The surface this nanobody covers is mostly helical, with a strand and nearby loops contributing as well. It displays arginine, lysine and histidine among small polar side chains, a leucine and a tryptophan. The target is a SWIM-type domain-containing protein from Haloferacales, or possibly one domain of it.

Target sequence: MSSEPLGGYPDVELPDGFASSTSWERAEREDADVSPVNRVEWMVRVGNGALHRVVFALDGGKPVGECDCLGYKNRGWCTHVAAMYQRYVRQEIEVADVSEPVEAENARLWVKYRRGGQA

Starting nanobody: EVKLVESGGGLVQPGGSLRLSCAASGFTFSDSLMGWYRQTPGKQRDLVADIDDEDDEAYGDSVKGRFTISRDNTKNTVYLQMNSLKPEDTAVYYCARAEFPDFSKKKYWGQGTQVTVSS

Predicted complex (target, then binder):
């Protein structure tokens, strides 16, 4: 009877005054390698930096995410989450909603796919 | 043993500039998140700026656009360039090394350097 949605990930909170942080600028300027691992996890490298594991998903339509890098652990954001967010808003990646049961998600994607895959 | 030595503080007029330096030893500097904090009597230490191992920077709201953090991994040194100084910037400035992943420990600290902005 109890079906808990996937969740518990922190909201993606964009820092005030992004111009004061290089994280957003690096994500825009530098090539990023982004590869999905599972429904919510991605491997992300920005430029010549290290490869990091990133959670990026929706929770009730709201972006949620986290990263294993030092910047994220200390600040709550980083260039890797920024890279995911930028791709999400530009509709370059398909992002799962963890508040949605897998069956409901599959039904929604099926309708979208039949209609020509409109974003 | 971790050692952080701040220098560059002093007395400066409003609108002036100072450059703080923090010489570090006893750890792998290039793999560390380094920061500057400041404290006035009777108050807790506040984040001024930090810089992670990939050179991503973050700033406290009151210093954005006026202060610049940087690092030189060949000299194991982190810097804080402070421009357009105001009387409210008066404080003891501390260099810190973040203790990843436990941010609650707040790091290893230097002895501090006094910055006084006064007419």
């Amino acid at each position: 009877m109890s079906s808990e949605p996937l969740g518990g990930y922190p909201d993606v909170e964009l820092p005030d005054g992004f111009a004061s942080s290089t994280s957003w600028e690096r994500a825009e300027r530098e090539d990023a390698d982004v590869s999905p691992v599972n429904r919510v996890e991605w491997m992300v490298r920005v430029g010549n930096g290290a490869l990091h594991r990133v959670v990026f998903a929706l929770d009730g339509g709201k972006p949620v995410g986290e990263c294993d890098c030092l910047g994220y652990k200390n600040r709550g954001w980083c260039t890797h989450v920024a890279a995911m967010y930028q791709r999400y808003v530009r509709q370059e990646i398909e992002v799962a909603d963890v508040s949605e049961p897998v069956e409901a998600e599959n039904a929604r994607l099926w309708v979208k796919y039949r209609r020509g895959g409109q974003a | 043993e971790v050692k952080l030595v701040e220098s560059g503080g002093g007395l400066v007029q409003p609108g002036g500039s100072l450059r703080l330096s923090c010489a570090a030893s006893g750890f792998t500097f290039s793999d560390s998140l380094m920061g500057w904090y400041r404290q006035t009597p009777g108050k807790q230490r506040d984040l001024v700026a930090d810089i992670d191992d990939e050179d991503d920077e973050a700033y406290g709201d009151s210093v954005k656009g006026r202060f610049t953090i940087s690092r030189d991994n060949t000299k194991n040194t982190v810097y804080l360039q402070m421009n357009s100084l105001k009387p409210e910037d008066t404080a003891v400035y501390y260099c810190a090394r973040a203790e990843f992943p436990d941010f609650s420990k707040k790091k290893y600290w230097g002895q501090g350097t006094q910055v006084t902005v006064s007419s």

The structures and outcomes described here are computed predictions, plausible but untested by experiment. Each trial makes one mutation in the binder and is compared with the running best, initially the starting design.

Trial 1 is Asp56Phe, in CDR2. The aspartate forms a salt bridge with target Arg26, hydrogen bonds with Thr22 and Ser23, and a backbone hydrogen bond with Arg75. The change seems to hurt predicted binding. The variant cannot be placed reliably on the target, probably because a bulky, nonpolar ring cannot satisfy these polar partners.

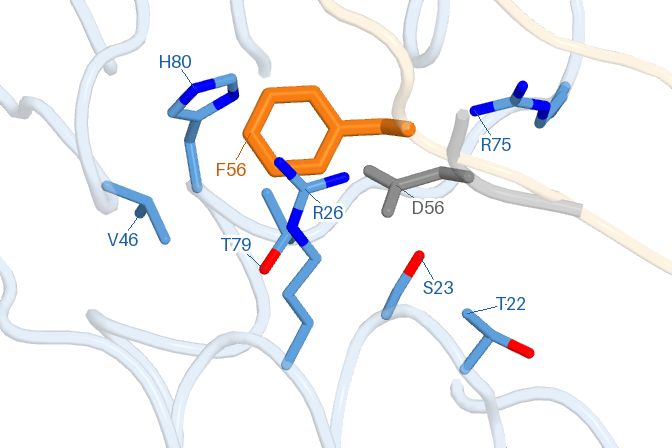
Asp56Phe near target Thr22, Ser23, Arg26 and Arg75, with the old side chain gray, the new one orange and target residues blue. Here and below, any dashes link polar atoms that lie close in one sampled model; the text goes by what most predictions agree on, which may be fewer bonds.

Trial 2 is Tyr59His, at a CDR2 residue that only grazes target Ser20. There is reason to expect that binding becomes neither stronger nor weaker. Histidine makes no lasting contact, which suggests that little is at stake here. Tyrosine stays.

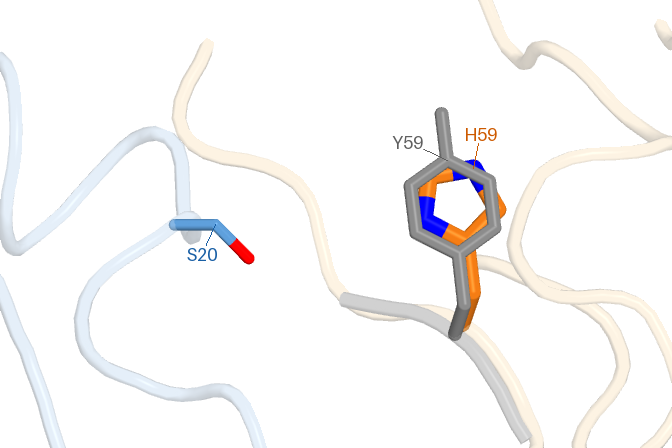
Tyr59His beside target Ser20.

Trial 3, Asp52Ser, replaces a CDR2 aspartate that rests against target Gly71 and pairs with Arg75. Relative to the running best, it gives a poorer predicted binder. No convincing arrangement of the complex emerges. A short, neutral serine presumably cannot stand in for a carboxylate facing arginine.

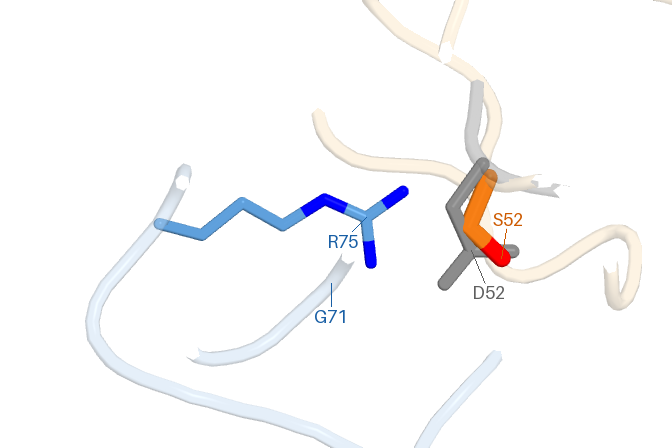
Asp52Ser with target Gly71 and Arg75.

For trial 4, consider Glu54Gln, in CDR2, where glutamate forms a salt bridge with target Arg26 and a hydrogen bond with His52. The mutation tends to worsen modelled binding, and the binder's placement becomes uncertain. Glutamine has nearly the same shape, so the missing charge is the likely cause.

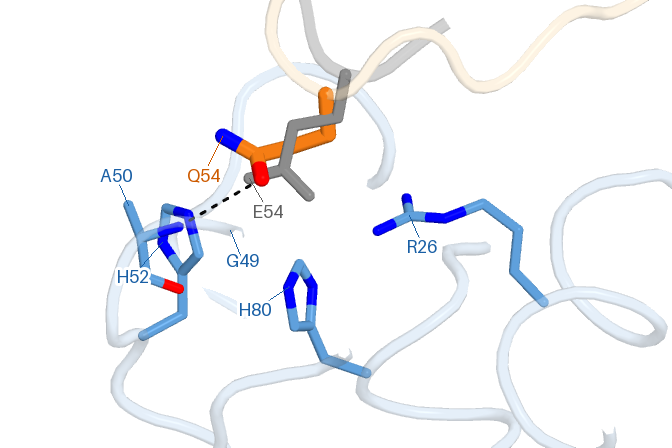
Glu54Gln near target Arg26, Ala50 and His52.

Trial 5, Tyr59Ala, removes the ring that brushes target Ser20. Predicted binding holds roughly steady versus the running best. Alanine has no consistent partner, although binder Asp56 gains a hydrogen bond to the backbone of target Ser23. The ring appears dispensable for binding, but the mutation is not kept.

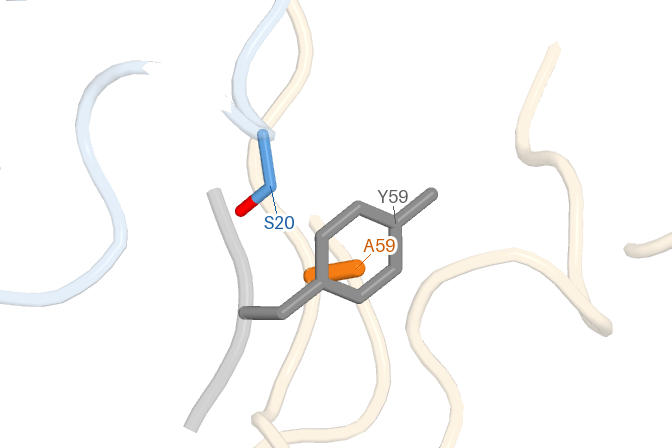
Tyr59Ala beside target Ser20.

Trial 6 is Ala98Val, in CDR3, where alanine just reaches target Asn74. The change seems to help predicted binding greatly. Valine itself hardly touches that asparagine, but binder Phe100 now lies against it and binder Lys105 hydrogen bonds to it. The branched side chain may work indirectly, by supporting a favorable loop shape. This variant becomes the running best.

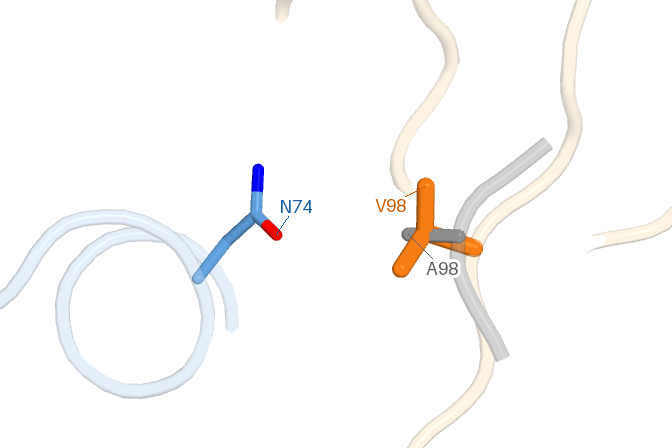
Ala98Val beside target Asn74.

Trial 7 is Asp53Trp, at a CDR2 residue lying against target Leu70. There is reason to expect much weaker binding. The variant has no dependable bound position. Tryptophan may be too large, or the loop may need a small, charged residue here.

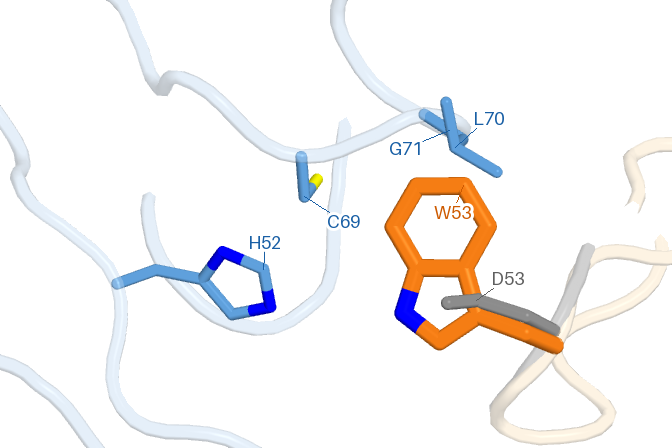
Asp53Trp, laid onto the earlier design's pose, near target His52, Cys69, Leu70 and Gly71.

Trial 8 is Phe103Asp, in CDR3. This phenylalanine touches target Lys73 and Asn74 in the starting design, but has no stable contact in the running best. The mutation makes the nanobody a better predicted binder. Aspartate forms a salt bridge with target Lys73, and trading an idle ring for a charge pair plausibly explains the gain. Some CDR2 packing also shifts, with binder Asp52 settling against target Arg75. The running best now carries Ala98Val and Phe103Asp.

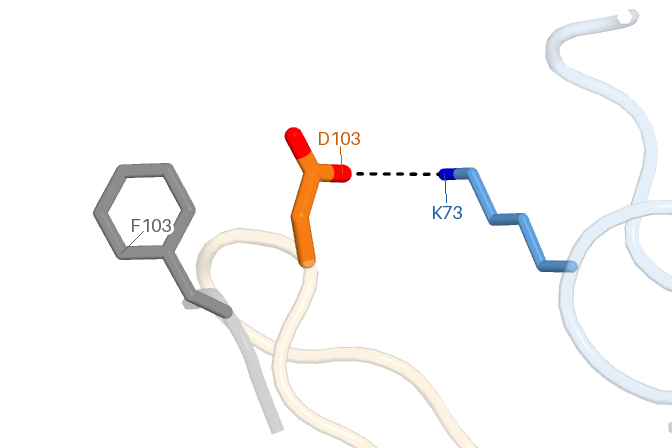
Phe103Asp with target Lys73.

For trial 9, consider Asp56Gln. The aspartate now hydrogen bonds to target Thr22, touches Ser23, pairs with Arg26 and keeps its backbone bond to Arg75. The mutation worsens modelled binding sharply. Glutamine hydrogen bonds to target Ser23 and reaches Cys78 and Thr79, but forms no salt bridge, and binder Asp52 and Glu54 lose theirs too. A longer, neutral side chain apparently unsettles the surrounding charge network.

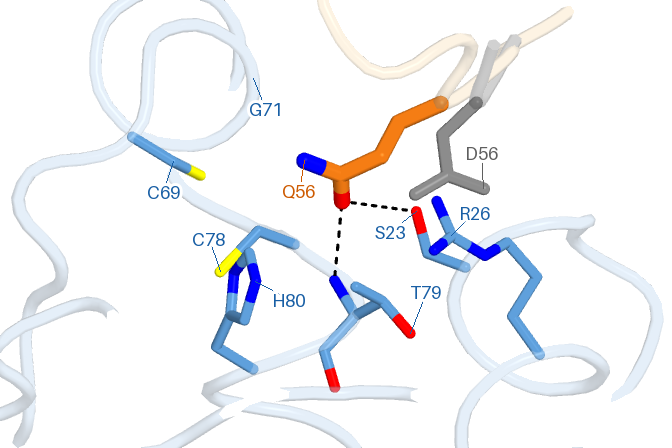
Asp56Gln among target Ser23, Arg26, Cys78 and Thr79.

Trial 10, Glu54Asp, shortens the side chain that engages target Arg26, His52 and the backbone of Ala50. Predicted binding deteriorates versus the running best. Aspartate keeps the bond to target Ala50 and meets Gly49 and His80, but loses His52 and holds Arg26 only through a backbone hydrogen bond. Taken with Glu54Gln, this suggests that the position needs both charge and reach.

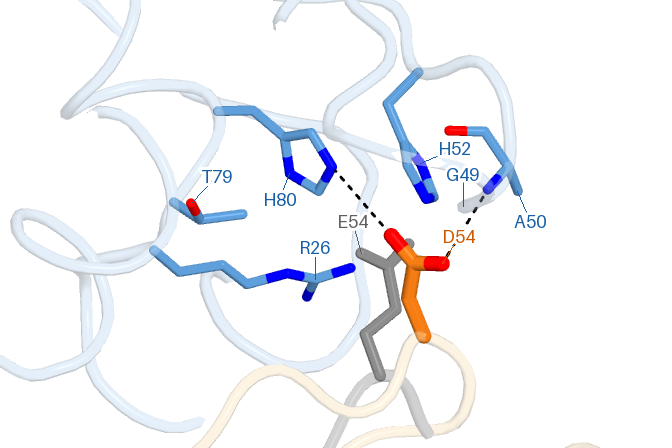
Glu54Asp among target Arg26, Gly49, Ala50, His52 and His80.

Trial 11 is Glu57Thr, in CDR2. The glutamate leans on target Thr22 and makes a backbone hydrogen bond to it. The change seems to hurt computed binding. Threonine keeps that bond and adds another, but the packing is lost, and binder Asp56 lets go of target Thr22 and Ser23. The new bond may not repay the disturbance next door.

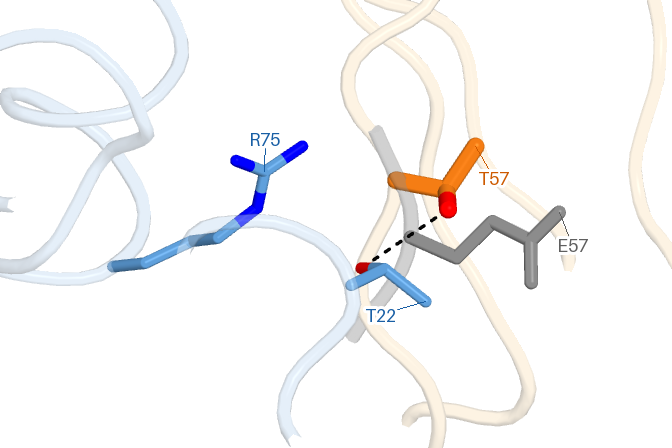
Glu57Thr with target Thr22 and Arg75.

Trial 12 is Leu33Phe, in CDR1, where leucine sits against target Leu70 and Asn74. There is reason to expect far weaker binding. The ring extends its contacts to target Gly71 and Arg75, while binder Asp50 and Lys105 lose their hydrogen bonds to target Asn74. The extra bulk probably displaces useful polar interactions, so touching more of the target need not mean fitting it better.

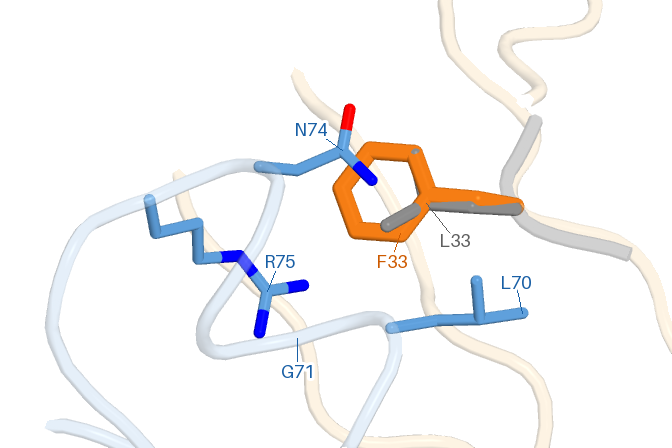
Leu33Phe among target Leu70, Gly71, Asn74 and Arg75.

Trial 13, Ser32Asp, alters a CDR1 serine in marginal contact with target Leu70. Relative to the running best, it gives a much poorer predicted binder. Aspartate touches that leucine just as lightly, and the contacts do not explain the loss.

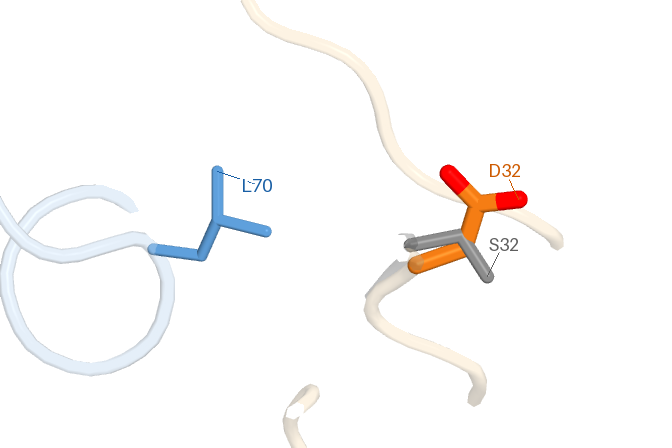
Ser32Asp beside target Leu70.

For trial 14, consider Ala58Asp, at a CDR2 alanine nestled against target Arg75 and Trp77. It tends to worsen predicted binding. Aspartate still touches the arginine, without forming a salt bridge, and loses the tryptophan. A methyl group probably suits this spot better than a carboxylate, despite the positive charge nearby.

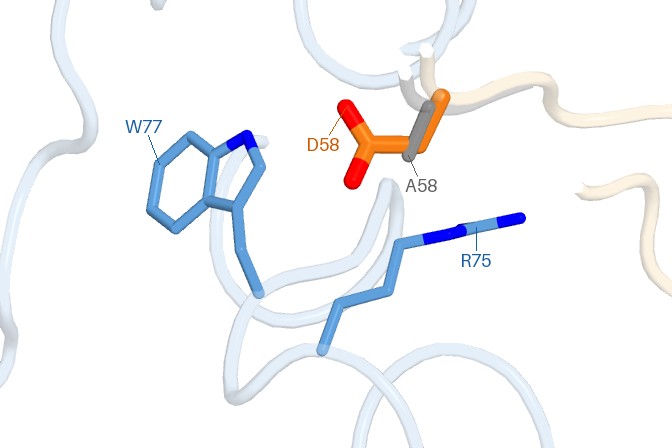
Ala58Asp with target Arg75 and Trp77.

Trial 15, Leu33Asp, returns to the leucine that meets target Leu70 and Asn74. Modelled binding deteriorates steeply, and no trustworthy complex is obtained. Aspartate likely gives up nonpolar packing while putting a charge where it is poorly solvated. Together with Leu33Phe, this points to a need for a hydrophobic side chain of moderate size.

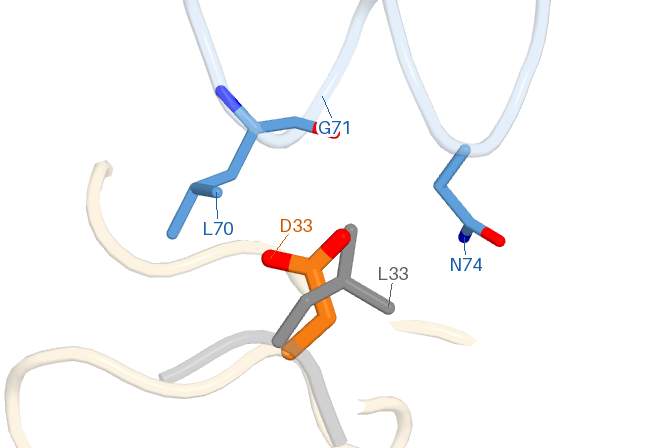
Leu33Asp near target Leu70, Gly71 and Asn74.

Trial 16 is Lys105His, in CDR3. The lysine lies along target Asn74 and hydrogen bonds to it. The change seems to hurt predicted binding badly. Histidine bonds to the backbone of target Lys73 instead, perhaps because its shorter, stiffer side chain cannot engage the asparagine as lysine does.

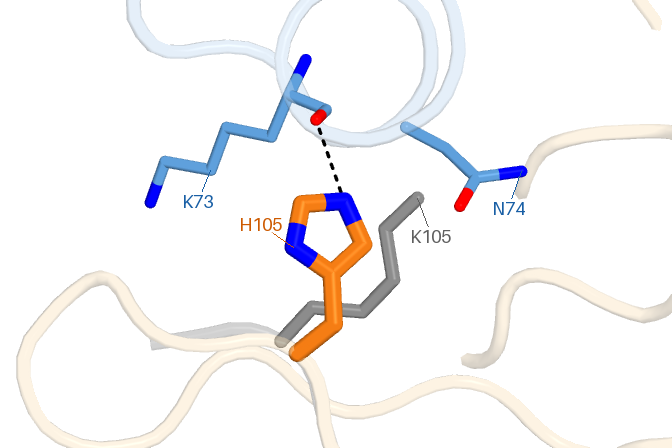
Lys105His with target Lys73 and Asn74.

Trial 17, Asp53Leu, replaces the aspartate resting on target Leu70. There is reason to expect far weaker binding. Leucine preserves that contact, but binder Asp52 comes away from target Gly71. Since leucine and tryptophan both fare poorly, aspartate's small size or charge may matter to the loop, even beside a hydrophobic target residue.

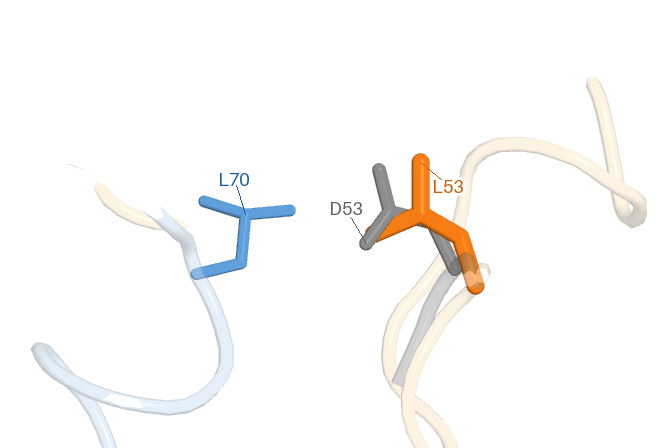
Asp53Leu beside target Leu70.

Trial 18, Asp56Glu, lengthens the acid that contacts target Thr22, Ser23, Arg26 and Arg75. Relative to the running best, it gives a far poorer predicted binder. Glutamate forms salt bridges with both arginines and reaches target Cys78 and Thr79, but leaves Thr22. Meanwhile binder Glu54 loses its salt bridge, binder Asp52 loses its packing, and binder Asp61 approaches the like-charged target Asp16. All the replacements tried at position 56 are larger than aspartate, which suggests a tight fit that charge alone cannot satisfy.

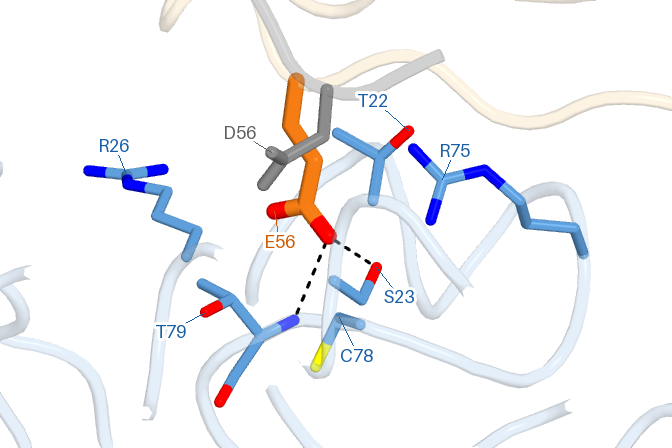
Asp56Glu among target Thr22, Ser23, Arg26, Arg75 and Thr79.

The best design overall carries Ala98Val and Phe103Asp, and is predicted to bind far better than the start.

Final nanobody: EVKLVESGGGLVQPGGSLRLSCAASGFTFSDSLMGWYRQTPGKQRDLVADIDDEDDEAYGDSVKGRFTISRDNTKNTVYLQMNSLKPEDTAVYYCARVEFPDDSKKKYWGQGTQVTVSS

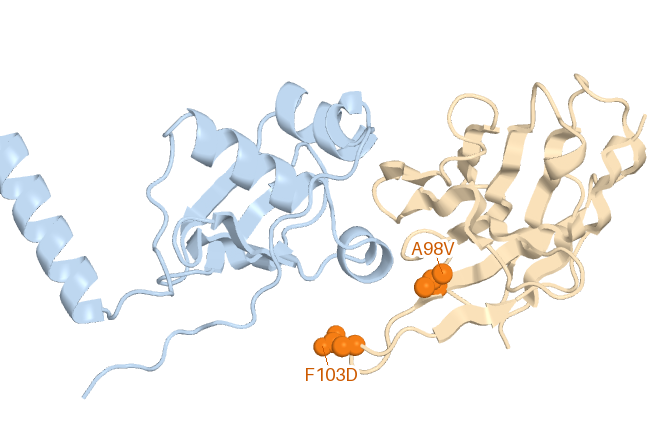
The whole final complex, with the target pale blue, the binder pale orange and the changed side chains, Val98 and Asp103, as orange spheres.

Against this target, the predictions favor an acidic CDR2 whose side chains have particular lengths. Binder Asp50 and Asp52 pair with target Arg75, binder Glu54 and Asp56 pair with target Arg26, and binder Asp53 and Glu57 are best retained beside them. Nonpolar contacts come from binder Leu33 and Phe100 against target Leu70 and Asn74, and from the small binder Ala58 against target Trp77. In CDR3, the predictions favor valine at 98, an acid at 103 facing target Lys73, and a long lysine at 105 reaching target Asn74. Binder position 59 tolerates both replacements tried.

The predictions disfavor neutralizing the binder's acids at 52, 54 or 56, shortening 54, enlarging 56, or placing a large hydrophobic residue at 53. They also go against phenylalanine at 33, threonine at 57 and histidine at 105. Although the target surface is basic, aspartate at binder positions 32, 33 or 58 weakens predicted binding, so added negative charge appears useful only where it can pair with a positive partner.